# Substitutions in a minibinder against peptide-methionine (R)-S-oxide reductase

Target sequence: MFKSSAFRTFVRNMSKSDSEWRAILSPEQFRVLRQGGTEAPYTGEYTNTPASDVGYYECAGCKYPLYKANTKFKAHCGWPAFYEALPGAVKIYRDESHGMIREEMRCSNCDGHLGHVFKGEGYKTPTDERHCVNSVSIKFNPQDQQS

Starting binder, 69 residues: QLEIIKKVFEAYINKNANVAAYWIIKAYEEGEDKEILRALLEEILEKYKDRFEEPTYKRLKEILEKLKQ

The site on the reductase combines an N-terminal loop and helix, bearing Phe2, Ser4, Phe7, Phe10 and Met14, with a patch around Tyr64, Lys91, Ser108, Asn109 and Asp111. The binder approaches mainly through its first two helices. Every structure here, and every gain, loss or tie, is calculated rather than measured. Each trial modifies the current lead, initially the starting binder, and is compared with it.

## Trial 1: Y22N

Y22N gives a poorer predicted binder. Tyr22, in binder helix 2, rests against target Tyr64 and Pro65, which the smaller, polar asparagine probably covers less well. The variant has no reliable pose.

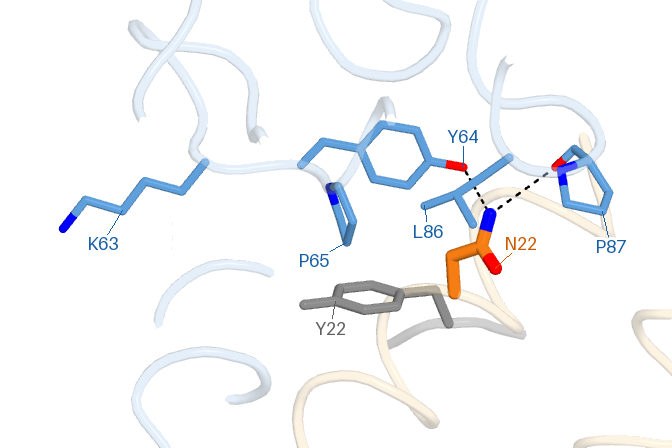
Y22N near target Tyr64 and Pro65, with the old side chain gray, the new one orange and target residues blue. The close-ups each come from a single predicted structure, whose polar contacts are dashed; the text counts only contacts that most of the models share.

## Trial 2: E30Y

E30Y is expected to reduce affinity. Glu30, in binder helix 2, hydrogen-bonds to target Ser5 and the backbone of Ser5 and Ala6. Tyrosine presumably cannot replace the carboxylate there, though its pose is uncertain.

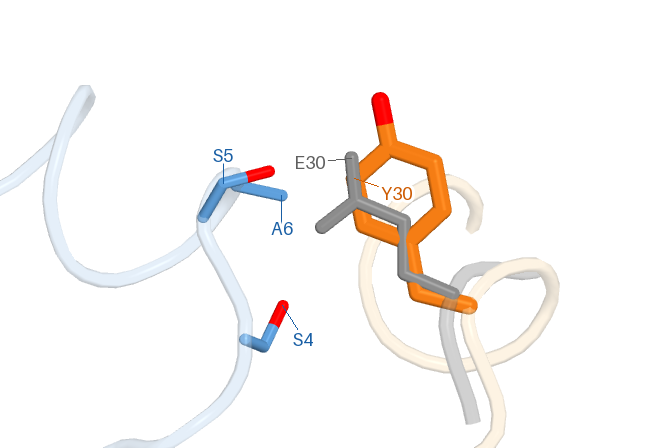
E30Y with target Ser4, Ser5 and Ala6.

## Trial 3: Q1N/Y12N/K15R

Q1N/Y12N/K15R leaves predicted binding about the same. The binder's first residue shifts from target Met1 to Phe2. In helix 1, Asn12 keeps only tyrosine's contact with target Met14, while Arg15 grazes target Lys91 and lacks lysine's salt bridge to Asp111. The lost contacts may be dispensable or offset, and the lead stands.

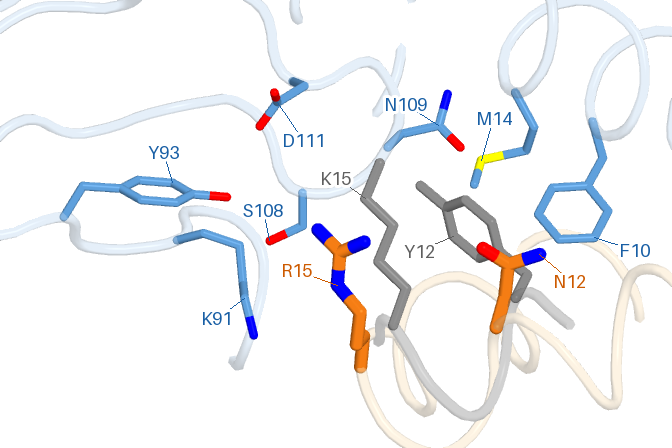
Y12N and K15R with target Met14, Lys91 and Asp111.

## Trial 4: W23Y/E30S/R59L

W23Y/E30S/R59L underperforms badly in silico, with no dependable pose. Binder Trp23 had covered target Ala6, Thr9 and Phe10 and hydrogen-bonded to Asn109, while Arg59, in helix 4, had no stable contact. Shortening Glu30 may also cost hydrogen bonds, but the effects cannot be separated.

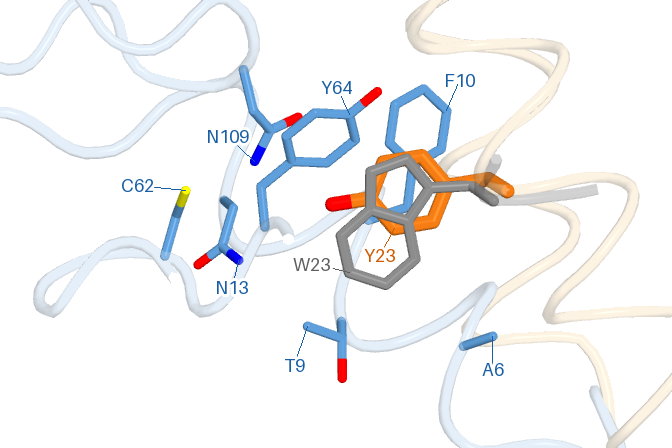
W23Y overlaid on the earlier pose, near target Ala6, Phe10 and Asn109.

## Trial 5: I24L

I24L is computed to be roughly neutral and is not kept. Both isomers only brush target Phe7 from binder helix 2, so branching seems to matter little here.

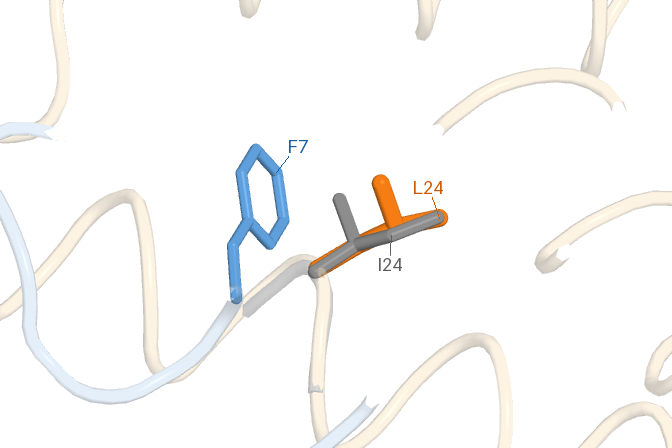
I24L beside target Phe7.

## Trial 6: F9M

With F9M, predicted binding is much weaker and the pose is unresolved. Phe9, in binder helix 1, lies against target Phe7 and Phe10. Methionine is also hydrophobic, which suggests that the ring's size and flat shape matter.

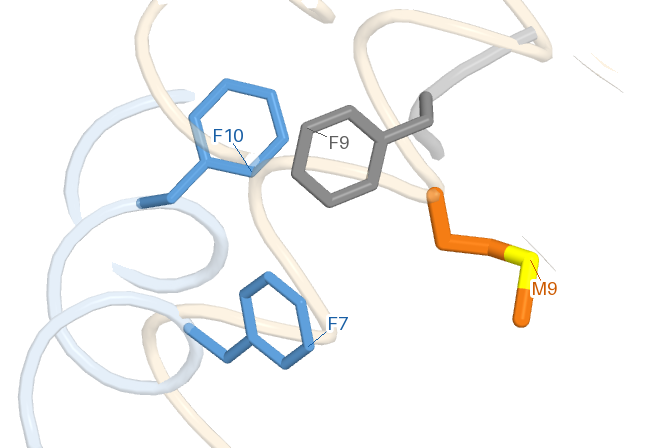
F9M overlaid on the earlier pose, with target Phe7 and Phe10.

## Trial 7: Y12S/K26V/A27Q

Y12S/K26V/A27Q is computed to be strongly unfavorable and cannot be placed reliably. Serine removes the binder ring that met target Phe10 and Met14. In helix 2, Lys26 had touched target Ala6, and Ala27 target Phe7. Glutamine could crowd Phe7, but no substitution is isolated.

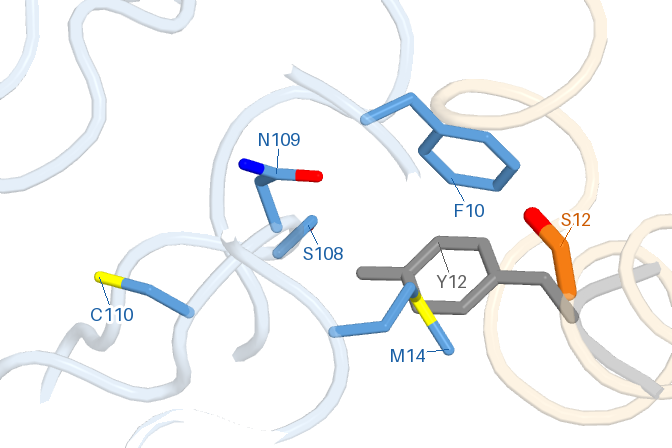
Y12S overlaid on the earlier pose, near target Phe10, Met14 and Asn109.

## Trial 8: Y12I/N16D/L40R

Y12I/N16D/L40R underperforms in silico, and its pose is uncertain. The binder loses Tyr12's hydroxyl and the amide of loop residue Asn16, which hydrogen-bonded to target Gly88 and Ser108. It also gains a charge in helix 3, where Leu40 met target Phe7. Any of these could contribute.

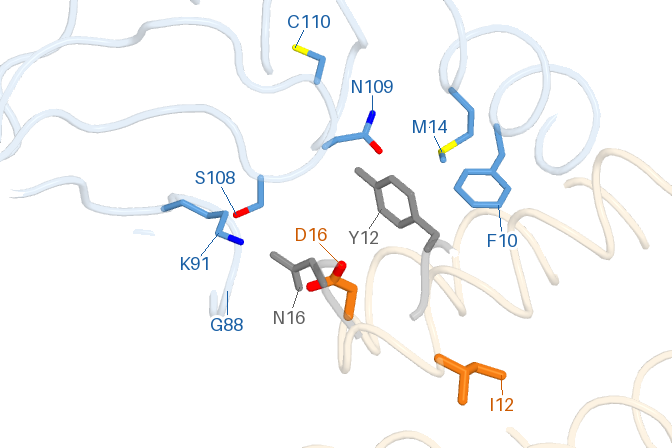
Y12I and N16D overlaid on the earlier pose, with target Phe10, Gly88 and Ser108.

## Trial 9: K15R/V19F/W23I

K15R/V19F/W23I is a far better predicted binder and becomes the current lead. In binder helix 2, Phe19 retains valine's contacts with target Tyr64, Ser108 and Asn109 and also reaches Phe10. Ile23 gives up tryptophan's hydrogen bond but touches both target Phe7 and Phe10. Binder Arg15 keeps the salt bridge to target Asp111 and lies against Tyr93, although near the like-charged Arg106. Shrinking position 23 may make room for the ring at 19, but credit belongs to the set.

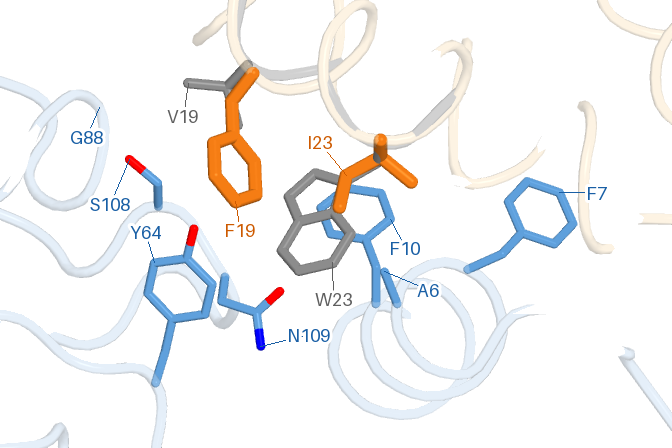
V19F and W23I with target Phe7, Phe10 and Tyr64, the old binder overlaid on the new pose.

## Trial 10: N18D

N18D is expected to enhance affinity and is carried forward. Neither residue, in binder helix 2, touches the target consistently. Binder Arg15 is no longer close to target Arg106, but the contacts offer no firm explanation.

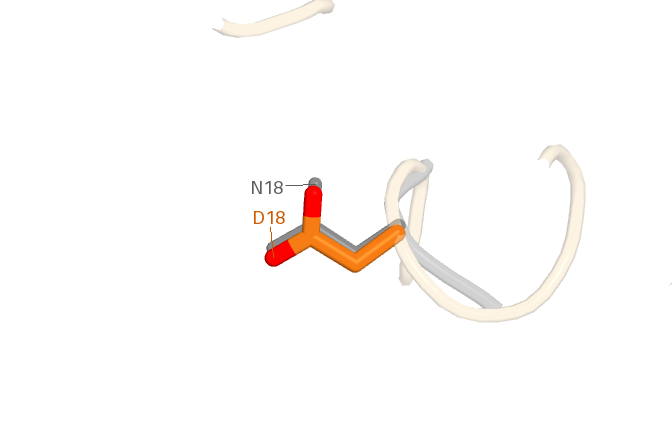
N18D, with no target residue near enough to draw.

## Trial 11: F19P

F19P makes predicted binding much weaker. Binder Pro19 touches target Lys91 and Ser108 but loses the ring's contacts with Phe10, Tyr64 and Asn109. Binder Asn16 and Glu30 also lose hydrogen bonds. Reduced nonpolar coverage and proline's backbone constraints are both plausible causes.

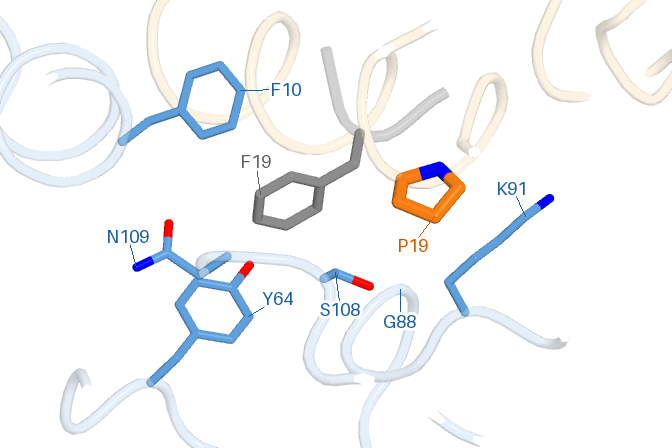
F19P with target Phe10, Tyr64, Lys91 and Ser108.

## Trial 12: Y12Q/I13A/R38K

Y12Q/I13A/R38K outperforms the current lead in silico and replaces it. Binder Gln12 still lies against target Phe10 and Met14, without tyrosine's hydrogen bond to the Ser108 backbone, and binder Val8 regains contact with Phe10. Positions 13 and 38, in binder helices 1 and 3, have no lasting target contact before or after. A slimmer residue 12 may let helix 1 fit better, even though binder Arg15 again nears target Arg106.

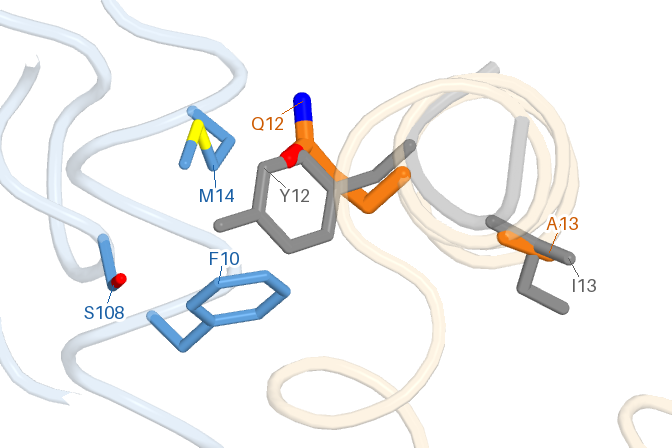
Y12Q and I13A with target Phe10, Met14 and Ser108.

## Trial 13: L40R

L40R is expected to reduce affinity sharply, and no reliable pose emerges. Tested alone, this substitution from trial 8 suggests that a long, charged side chain is a poor replacement for leucine against target Phe7.

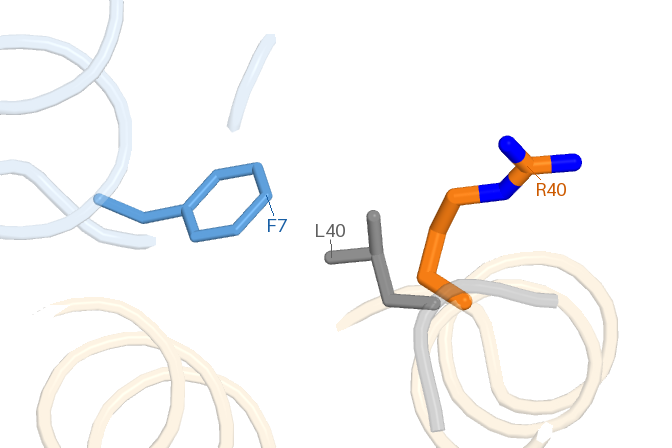
L40R overlaid on the earlier pose, beside target Phe7.

## Trial 14: F9L/R15A/F19Y

F9L/R15A/F19Y is a much poorer predicted binder, with an uncertain pose. It removes the binder ring facing target Phe7 and Phe10, deletes the charge that pairs with target Asp111, and adds a hydroxyl to the ring by target Tyr64. Trial 6 makes position 9 a suspect, without clearing the others.

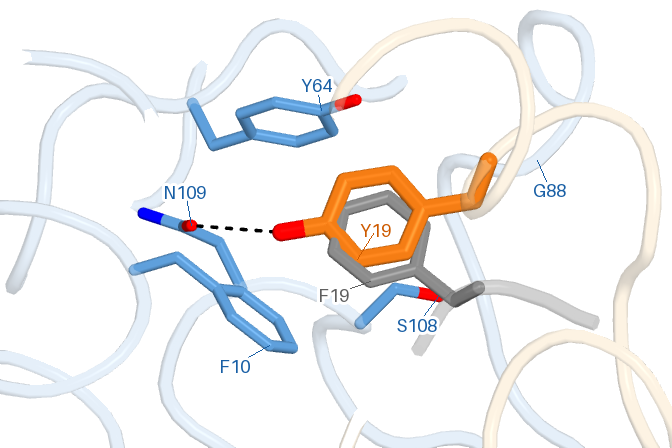
F19Y with target Phe10, Tyr64, Ser108 and Asn109.

## Trial 15: E30K

E30K is computed to be highly unfavorable. Binder Glu30 hydrogen-bonds to target Ser4, whereas Lys30 makes no consistent contact. A new salt bridge between binder Asp33 and target Arg8 does not compensate. Together with E30Y, this suggests that the start of the target helix prefers a carboxylate.

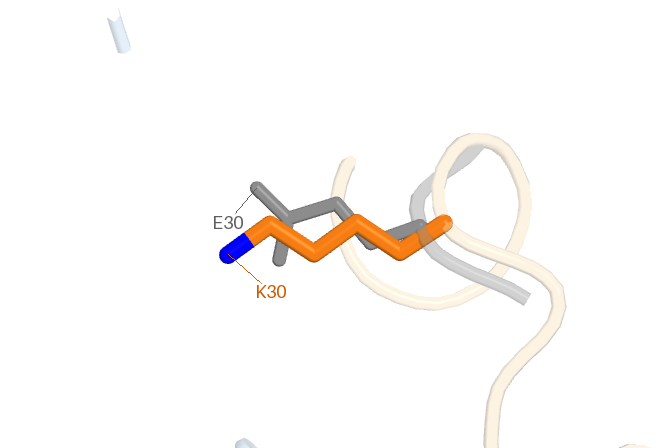
E30K, with the old binder overlaid on the new pose and no target residue near enough to draw.

## Trial 16: A27P

A27P underperforms severely in silico, leaving the pose in doubt. Binder Ala27 sits against target Phe7. Proline lacks a backbone NH and probably distorts helix 2 at this contact.

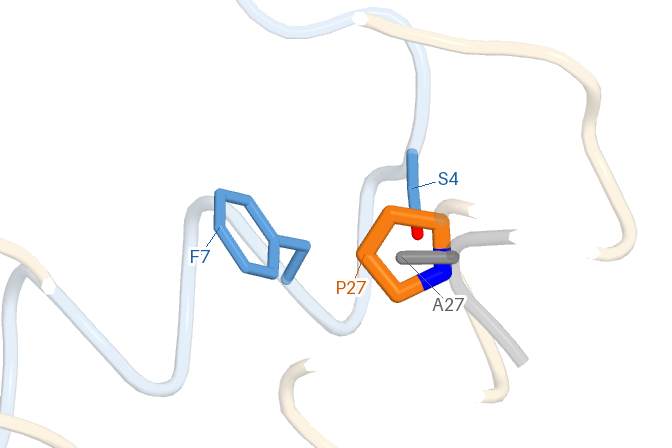
A27P overlaid on the earlier pose, near target Ser4 and Phe7.

## Trial 17: Q12Y

Under Q12Y, predicted binding is far weaker and the pose shifts. The restored tyrosine touches target Met14 and Asp111 and hydrogen-bonds to the Met14 backbone, but misses Phe10. Binder Val8 loses both target Phe10 and Met14. This reversal supports a role for glutamine in the gain of trial 12.

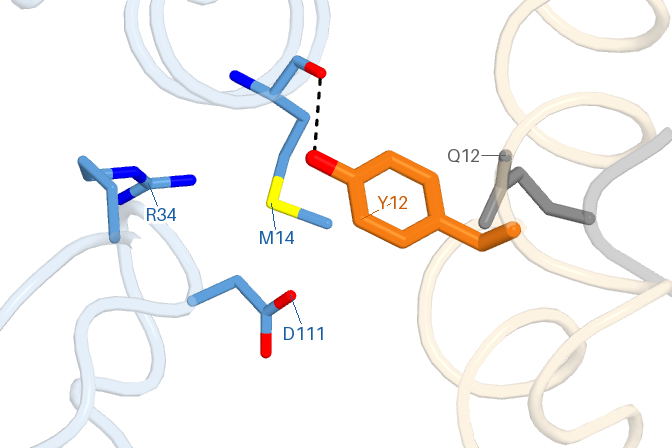
Q12Y with target Met14, Arg34 and Asp111, the old binder overlaid on the new pose.

## The final design

The best design is the lead from trial 12, carrying Y12Q/I13A/K15R/N18D/V19F/W23I/R38K. It is a far better predicted binder than the start, and its interface is modelled with confidence.

Final sequence: QLEIIKKVFEAQANRNADFAAYIIIKAYEEGEDKEILKALLEEILEKYKDRFEEPTYKRLKEILEKLKQ

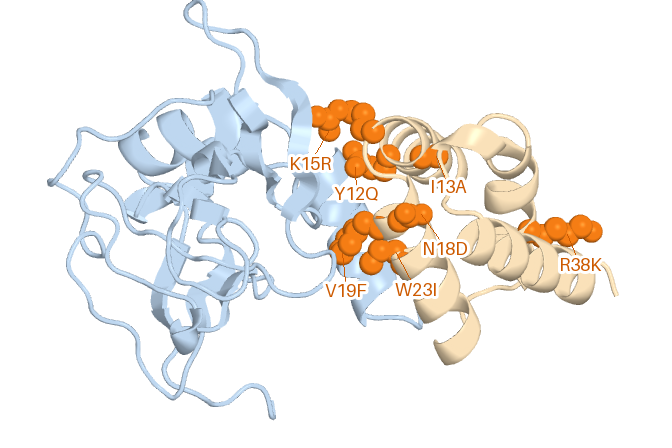
The final complex, with the target pale blue, the binder pale orange and side chains that differ from the start as orange spheres.

## What the target wants from a binder

The predictions favor nonpolar coverage of target Phe7 and Phe10. On the binder, that means phenylalanine at 9 and leucine at 40, supported by Ile5, Val8, Ala27 and Ile36. Phe19 and Ile23 extend this surface toward target Tyr64, though their benefit appears only jointly with Arg15. In this setting, position 12 does better with glutamine than tyrosine against target Phe10 and Met14.

Around that core, the models favor binder Glu30 at target Ser4, with Glu32 hydrogen-bonding to the nearby backbone. At the other end, binder Arg15 pairs with target Asp111, and binder Asn16 with target Ser108. Binder Tyr22 is preferred to asparagine, and Asp18 helps without direct contact.

The predictions disfavor proline at binder positions 19 and 27, arginine at 40, methionine at 9, and lysine or tyrosine at 30.